Interviewer: One arginine, on a loop of mouse RNA-binding protein 12B-A (Rbm12b1), is surrounded by heavy-chain side chains from our antibody Fv.

The target sequence is: FYVHLKNLSLNTNKRDLRNLFRDTDLTNDQIKFVYKDERRTRYAFVMFKNQKDYNTALGLHKTVLQYRPVLIDPVSR

The starting design is: VH: QVQLVQSGAEVKKPGASVKVSCKGSGYEFTDMYMHWVRQAPGQRLEWIGEINPHSGYTKYNQKFKGRVTLTVDISASTAYMELSSLRSEDTAVYYCARDMGTYNAFDIWGQGTLVTVSS VL: DVVMTQSPLSLPVTPGEPASISCRSSQSLVYSDDNTYLNWYLQKPGQSPQLLIYGVSNRFSGVPDRFSGSGSGTDFTLKISRVEAEDVGVYYCMQGERYPYTFGQGTKVEIK

A model of the two together, with the target as the first chain:
């Protein structure tokens, strides 16, 4: 179960995402920031182990994190 | 409201160094990549490098390998470009430019800093 | 390095008439995210460059709708549907797909 995070601040780290998704069982190895040619982008992928956590994460769509509304979309592959 | 304000014009001799400053205001300074671009008289724009002000990550155009250093002072919301071992062909207007975060497009530019290298 | 080639390099225009500027890249500007990293800037006389178009066809905020961008892969066009006196300056295409980022030679648009 993957979600695509968009519009992340460049200041956002894995701890910030664990806190955003604090109602889920999320560890650092489930979080992957997206890079373009070694530079950090505003994207990340997060894997959830079950449907409940996945649905919880999708419900946080547009939550403000570090002055940006985080866009949270299902991954269609 | 969003502004990049650069330090003033400089005159240098060959072999010297120059450090140009770029103060950002009206936005979260560490949230946006900063680029440096130069334009020699009558020439096209030339990308020098970029810095992530949050992490300190830098990438340089290999044309300037070993001669350019990009730094930031987060507390002053200021980026710096230092170019060493100056040559006459380094005479140009130097710009800082903010990356808007999509397509690596530069949405806000500083006013430019003329650096003249003459013997 | 990706070479960006603009045509024409000089473009005298009559106000109210259309203008078209071509930009060709030596390599595809499509990244693995399926986005095309081609941007357009205008440098008016005595000014810093300003963003006009990003990602081929997206007008930057405040840019009039007489400006439009098109193209794909390696061939790109900027069009001005009706040139106004304030449109004079040098137009640059830029690729942001791979390091080092590179600009075209510029197209100087002047009123004739």
């Amino acid at each position: 179960f993957y979600v695509h995070l968009k519009n992340l601040s460049l200041n956002t780290n894995k701890r910030d995402l664990r806190n955003l998704f604090r109602d889920t069982d999320l560890t650092n190895d489930q979080i992957k920031f997206v890079y373009k040619d070694e530079r950090r982008t505003r994207y990340a992928f997060v894997m959830f182990k079950n449907q409940k956590d996945y649905n919880t994460a999708l419900g946080l769509h547009k939550t403000v994190l570090q002055y940006r509304p985080v866009l949270i979309d299902p991954v269609s592959r | 409201q969003v502004q990049l304000v650069q330090s003033g014009a400089e005159v240098k001799k060959p072999g010297a160094s120059v450090k140009v400053s770029c103060k950002g205001s009206g936005y979260e300074f560490t949230d946006m990549y900063m680029h440096w671009v130069r334009q020699a008289p009558g020439q096209r724009l030339e990308w020098i490098g970029e810095i992530n002000p949050h992490s300190g990550y830098t990438k340089y155009n290999q044309k300037f390998k070993g001669r350019v250093t990009l730094t930031v002072d987060i507390s002053a919301s200021t980026a710096y470009m230092e170019l060493s071992s100056l040559r006459s062909e380094d005479t140009a207007v130097y710009y800082c430019a903010r990356d808007m975060g999509t397509y690596n497009a530069f949405d806000i530019w500083g006013q430019g800093t003329l650096v003249t290298v003459s013997s | 390095d990706v070479v960006m080639t603009q045509s024409p390099l000089s473009l005298p225009v009559t106000p109210g008439e259309p203008a078209s500027i071509s930009c060709r890249s030596s390599q595809s500007l499509v990244y693995s995210d399926d986005n095309t990293y081609l941007n357009w800037y205008l440098q008016k006389p005595g000014q810093s460059p300003q963003l006009l178009i990003y990602g081929v066809s997206n007008r930057f905020s405040g840019v009039p709708d007489r400006f439009s961008g098109s193209g794909s892969g390696t061939d790109f066009t900027l069009k001005i549907s009706r040139v106004e006196a304030e449109d004079v300056g040098v137009y640059y295409c830029m690729q942001g797909e791979r390091y080092p980022y590179t600009f075209g030679q510029g197209t100087k648009v002047e009123i004739k």

How is that arginine held?

Designer: It is Arg39, and it forms salt bridges with H:Glu50 and H:Asp99, hydrogen-bonds to H:Asn104 and lies against H:Tyr33. H: and L: mark the antibody's heavy and light chains, target residues have no prefix, and numbering is sequential along each chain. Every structure and binding outcome here is computed, and none is measured.

Interviewer: The first candidate is H:Met32→Phe + L:Tyr99→Arg. The methionine, in CDR-H1, only grazes Leu10, Arg42 and Arg68, and the tyrosine, in CDR-L3, just reaches Asp37 and Arg39. What happens?

Designer: Computed binding holds about level, so the start remains the working design. H:Phe32 is as loosely engaged as the methionine. L:Arg99 hydrogen-bonds to the Asp37 backbone and rests against Arg39, but that brings two positive charges together, which may cancel the benefit.

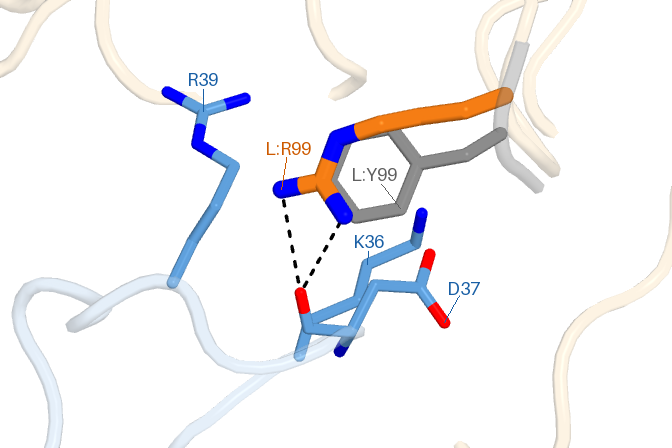
L:Tyr99→Arg is shown near Lys36, Asp37 and Arg39, with the old side chain gray, the new one orange and target residues blue. In every panel, a dashed line is a polar contact in that particular model; a bond that most other predictions lack is treated as absent in the text.

Interviewer: What about H:Met32→Trp + H:Gly101→Trp? Beyond the methionine's faint contacts, the CDR-H3 glycine brushes Arg42.

Designer: Computed binding goes down sharply, and the pair is dropped. No reliable bound arrangement emerges. Two bulky rings may crowd the interface, though neither can be blamed individually.

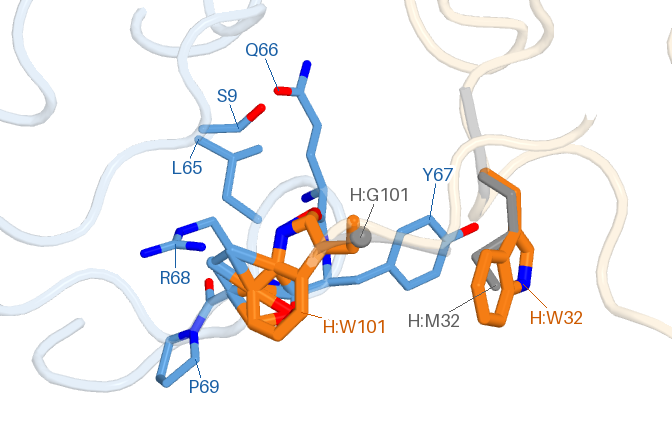
H:Met32→Trp + H:Gly101→Trp appears with Ser9, Tyr67, Arg68 and their neighbors, the old binder overlaid on the new pose.

Interviewer: Next is H:Asp99→Gln + L:Tyr37→Glu. The CDR-H3 aspartate pairs with Arg39, and the CDR-L1 tyrosine lies against Lys36.

Designer: That sends computed binding far down, so both original residues stay. The pose is too uncertain to read. Losing the salt bridge, the ring's packing or both could be responsible.

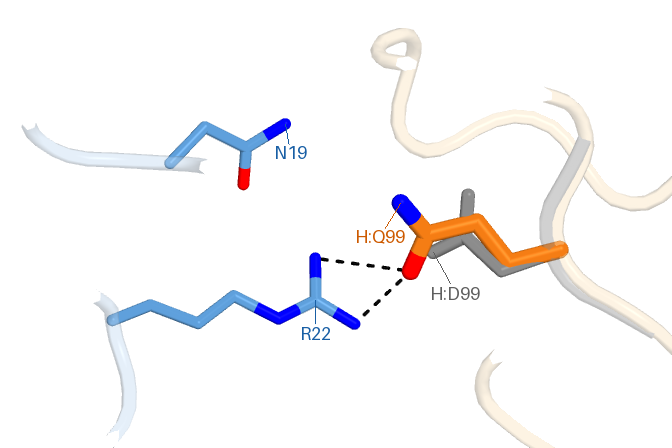
H:Asp99→Gln is drawn with Asn19 and Arg22, the old binder superimposed on the new pose.

Interviewer: And H:Met32→Tyr + H:Asn104→Glu? That replaces the same loosely placed methionine and the CDR-H3 asparagine bonded to Arg39.

Designer: Computed binding goes up, and this becomes the working design. H:Tyr32 hydrogen-bonds to Arg68, and neighboring H:Asp31 now packs against that arginine. H:Glu104 lies along Arg39 and forms salt bridges with both it and Lys36. A carboxylate plausibly suits the space between two positive side chains, but the credit belongs to the two mutations together.

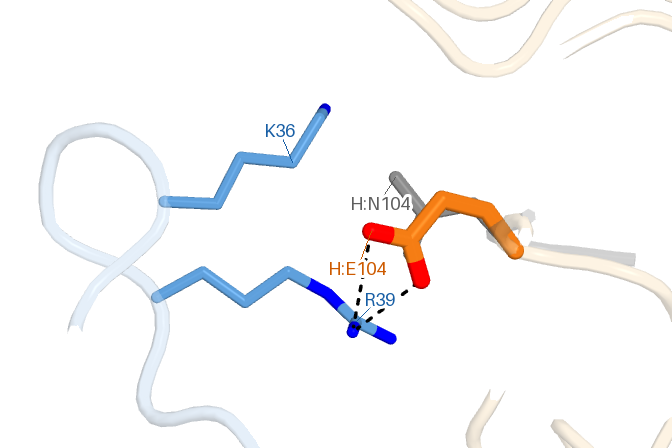
H:Asn104→Glu is shown with Lys36 and Arg39.

Interviewer: What does H:Tyr32→Gln do, given the tyrosine's hydrogen bond to Arg68?

Designer: It takes computed binding steeply down, and the tyrosine stays. There is no dependable pose to inspect. Methionine and phenylalanine are tolerated without that bond, so its loss is unlikely to be the whole explanation. The loop may need a fairly hydrophobic side chain here.

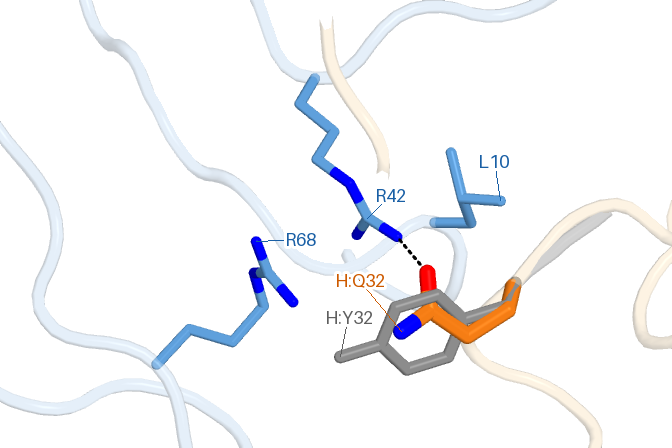
H:Tyr32→Gln appears alongside Leu10, Arg42 and Arg68.

Interviewer: In CDR-H2, H:His54 packs against Asn11 and hydrogen-bonds to it. How does H:His54→Asp fare?

Designer: Computed binding is about the same, and histidine is retained. Aspartate keeps the hydrogen bond but loses the packing. Elsewhere, H:Glu28 meets Tyr67 and the H:Thr30 backbone bonds to Asn11, while H:Asp31 stops packing against Arg68. These shifts seem to balance.

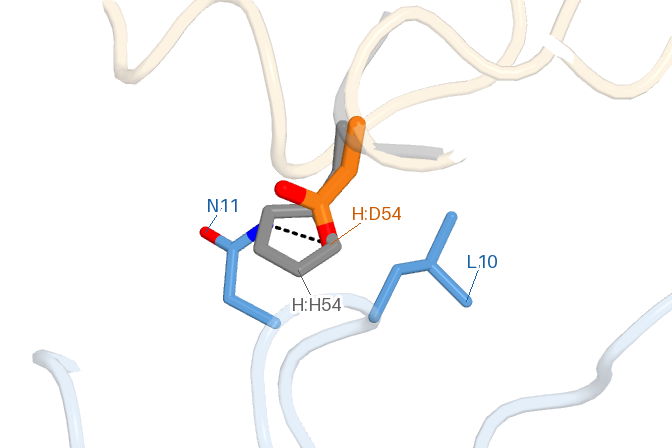
H:His54→Asp is shown near Leu10 and Asn11.

Interviewer: H:Met100, in CDR-H3, makes only glancing contact with Arg42. What follows from H:Met100→Glu?

Designer: Computed binding goes up slightly, and the mutation joins the working design. H:Glu100 hydrogen-bonds to Arg42 through its backbone. No salt bridge appears, so the acid may help by adjusting the loop or by complementing the site's positive charge from a distance.

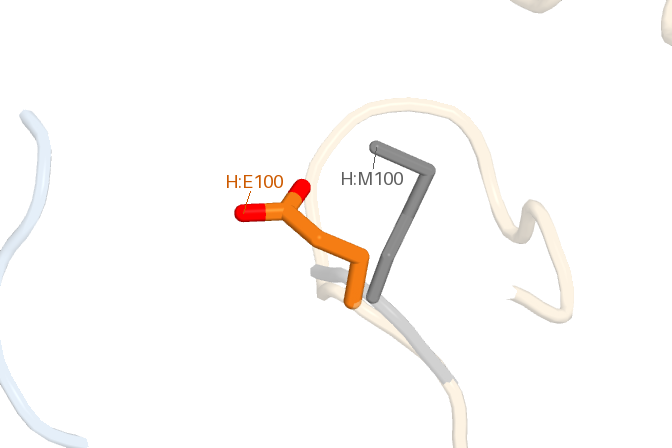
H:Met100→Glu is shown with no target residue near enough to draw.

Interviewer: H:Tyr33, in CDR-H1, sits against Leu10 and Arg39 and hydrogen-bonds to the Arg40 backbone. What about H:Tyr33→Trp?

Designer: Down goes computed binding, by a wide margin, so tyrosine is kept. The complex cannot be placed with confidence. Tryptophan is larger and lacks the hydroxyl, so it probably cannot reproduce the same fit.

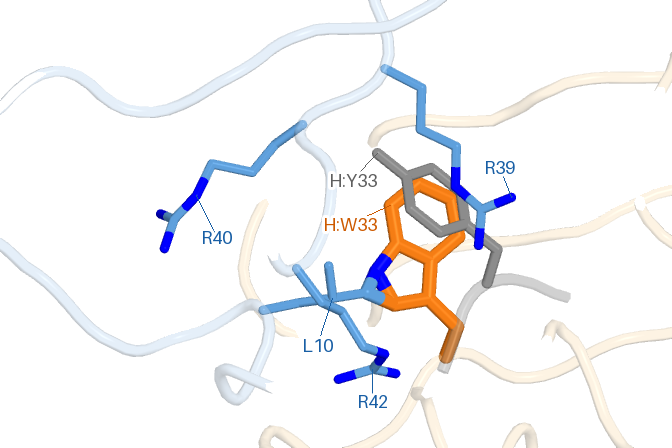
H:Tyr33→Trp is drawn with Leu10, Arg39, Arg40 and Arg42.

Interviewer: And H:Tyr33→His, replacing that same tyrosine with a smaller ring?

Designer: Computed binding again falls a long way, and the working design stands. This pose is also unreliable. Histidine may be too short to reach the Arg40 backbone. Together, the two results suggest that tyrosine's particular shape and hydroxyl matter.

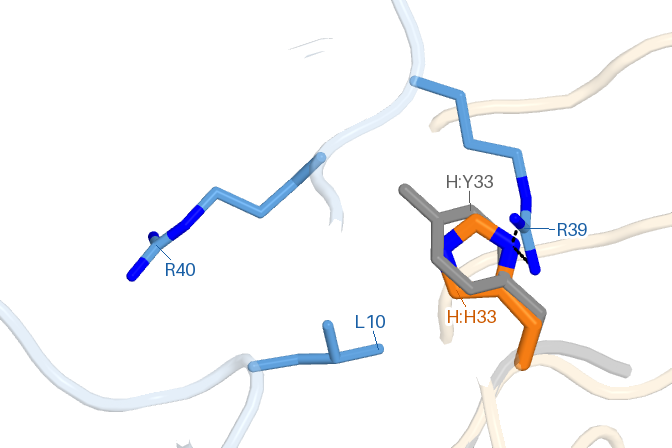
H:Tyr33→His is drawn with Leu10, Arg39 and Arg40.

Interviewer: L:Glu97, in CDR-L3, uses its backbone to hydrogen-bond to Lys36. What does L:Glu97→Asn do?

Designer: It leaves computed binding essentially unchanged and is not carried forward. Asparagine makes the same backbone bond, which probably explains why the swap matters so little.

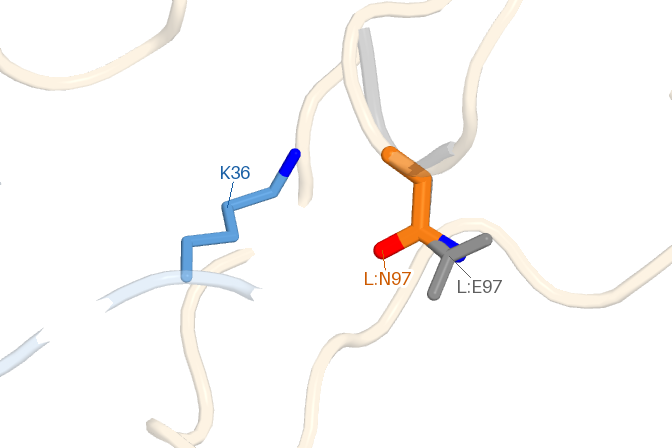
L:Glu97→Asn appears beside Lys36.

Interviewer: Now H:Asp31→Ser. This CDR-H1 aspartate forms salt bridges with Arg42 and Arg68 and packs against Ser9 and Arg68. It hydrogen-bonds to Ser9 and the Leu10 backbone, and its own backbone bonds to Arg42.

Designer: Computed binding goes down heavily, so aspartate remains. The prediction offers no trustworthy pose. Serine is shorter and neutral, and likely cannot hold together a network involving two arginines.

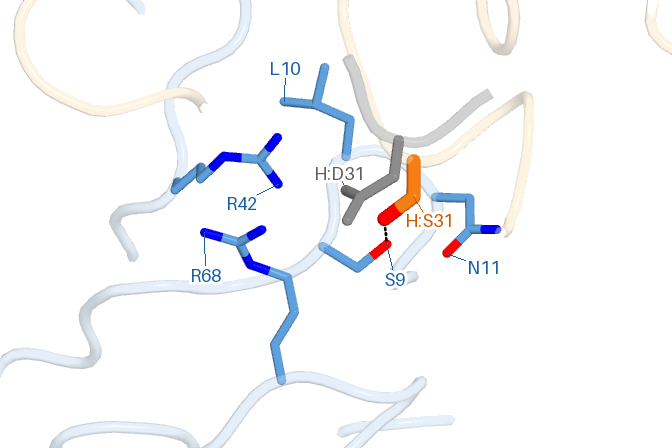
H:Asp31→Ser is shown among Ser9, Leu10, Asn11, Arg42 and Arg68.

Interviewer: How about L:Glu97→Thr, again at the glutamate whose backbone bonds to Lys36?

Designer: With threonine, computed binding goes up, and the working design takes it on. The backbone bond persists, and L:Tyr31 in CDR-L1 gains a hydrogen bond to Asp37. Asparagine also removes the charge, without benefit, so threonine's branched shape may be what helps the light-chain loops settle.

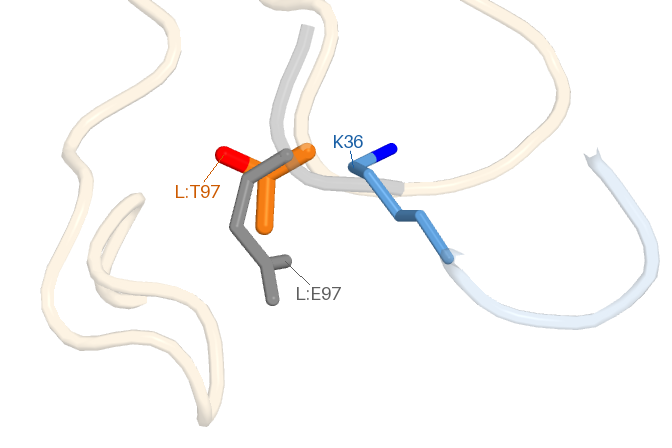
L:Glu97→Thr appears beside Lys36.

Interviewer: Consider H:Gly101→Glu + L:Tyr37→Ser. The glycine skims Arg42, and the tyrosine rests on Lys36.

Designer: Computed binding drops substantially, and neither mutation is kept. H:Glu101 packs against Thr41 and Arg42, but L:Ser37 makes no lasting contact. H:Glu104 also loses its packing against Arg39, and L:Tyr31 its hydrogen bonds to Asp37. Removing the ring may loosen the grip on this target loop, or replacing glycine may distort CDR-H3.

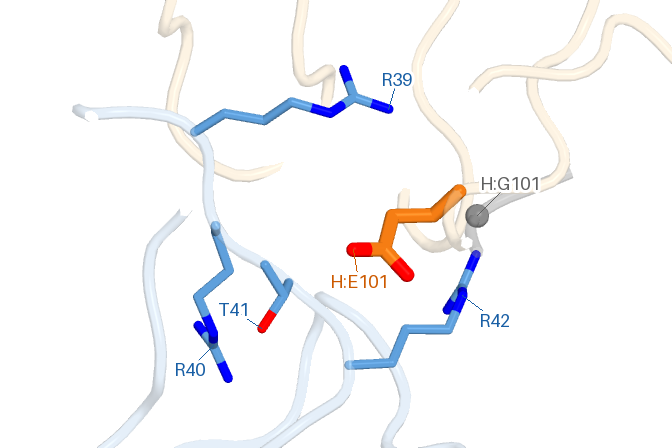
H:Gly101→Glu is shown with Arg39, Arg40, Thr41 and Arg42.

Interviewer: H:Thr30, in CDR-H1, hydrogen-bonds to Asn11. What happens with H:Thr30→Ser?

Designer: Computed binding hardly moves, and threonine stays. Serine keeps the bond, suggesting that the extra methyl group contributes little.

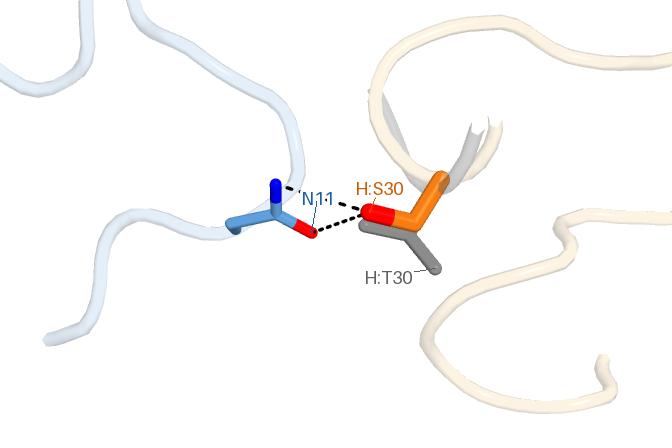
H:Thr30→Ser is drawn next to Asn11.

Interviewer: Which design comes out best overall?

Designer: The one carrying H:Met32→Tyr + H:Met100→Glu + H:Asn104→Glu + L:Glu97→Thr. Its computed binding is far above the start's, and its interface is predicted with moderate confidence.

Its sequence is: VH: QVQLVQSGAEVKKPGASVKVSCKGSGYEFTDYYMHWVRQAPGQRLEWIGEINPHSGYTKYNQKFKGRVTLTVDISASTAYMELSSLRSEDTAVYYCARDEGTYEAFDIWGQGTLVTVSS VL: DVVMTQSPLSLPVTPGEPASISCRSSQSLVYSDDNTYLNWYLQKPGQSPQLLIYGVSNRFSGVPDRFSGSGSGTDFTLKISRVEAEDVGVYYCMQGTRYPYTFGQGTKVEIK

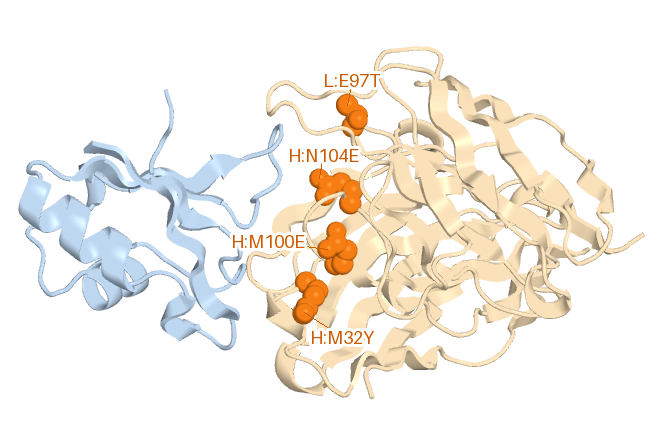
The whole final complex shows the target in pale blue and the binder in pale orange, with side chains that differ from the start as orange spheres.

Interviewer: So what does this target want from a binder?

Designer: The predictions favor acids placed against its basic residues: H:Asp31 at Arg42 and Arg68, and H:Glu50, H:Asp99 and H:Glu104 around Arg39, with the last also reaching Lys36. They favor tyrosines alongside, with H:Tyr33 against Leu10 and Arg39, H:Tyr32 at Arg68, and L:Tyr31 and L:Tyr37 against Lys36. H:Glu100 helps slightly and L:Thr97 more clearly, although both bond to the target through their backbones. The contacts with Asn11 tolerate replacements that keep a hydrogen bond.

The predictions argue against swapping the ring of H:Tyr33, trading H:Asp31 for serine or replacing H:Tyr32 with glutamine. Changing H:Asp99, H:Gly101 or L:Tyr37 also looks risky, though that evidence comes only from paired mutations. Extra negative charge alone is not enough, and it appears to help only where the existing salt bridges and tyrosine packing stay intact.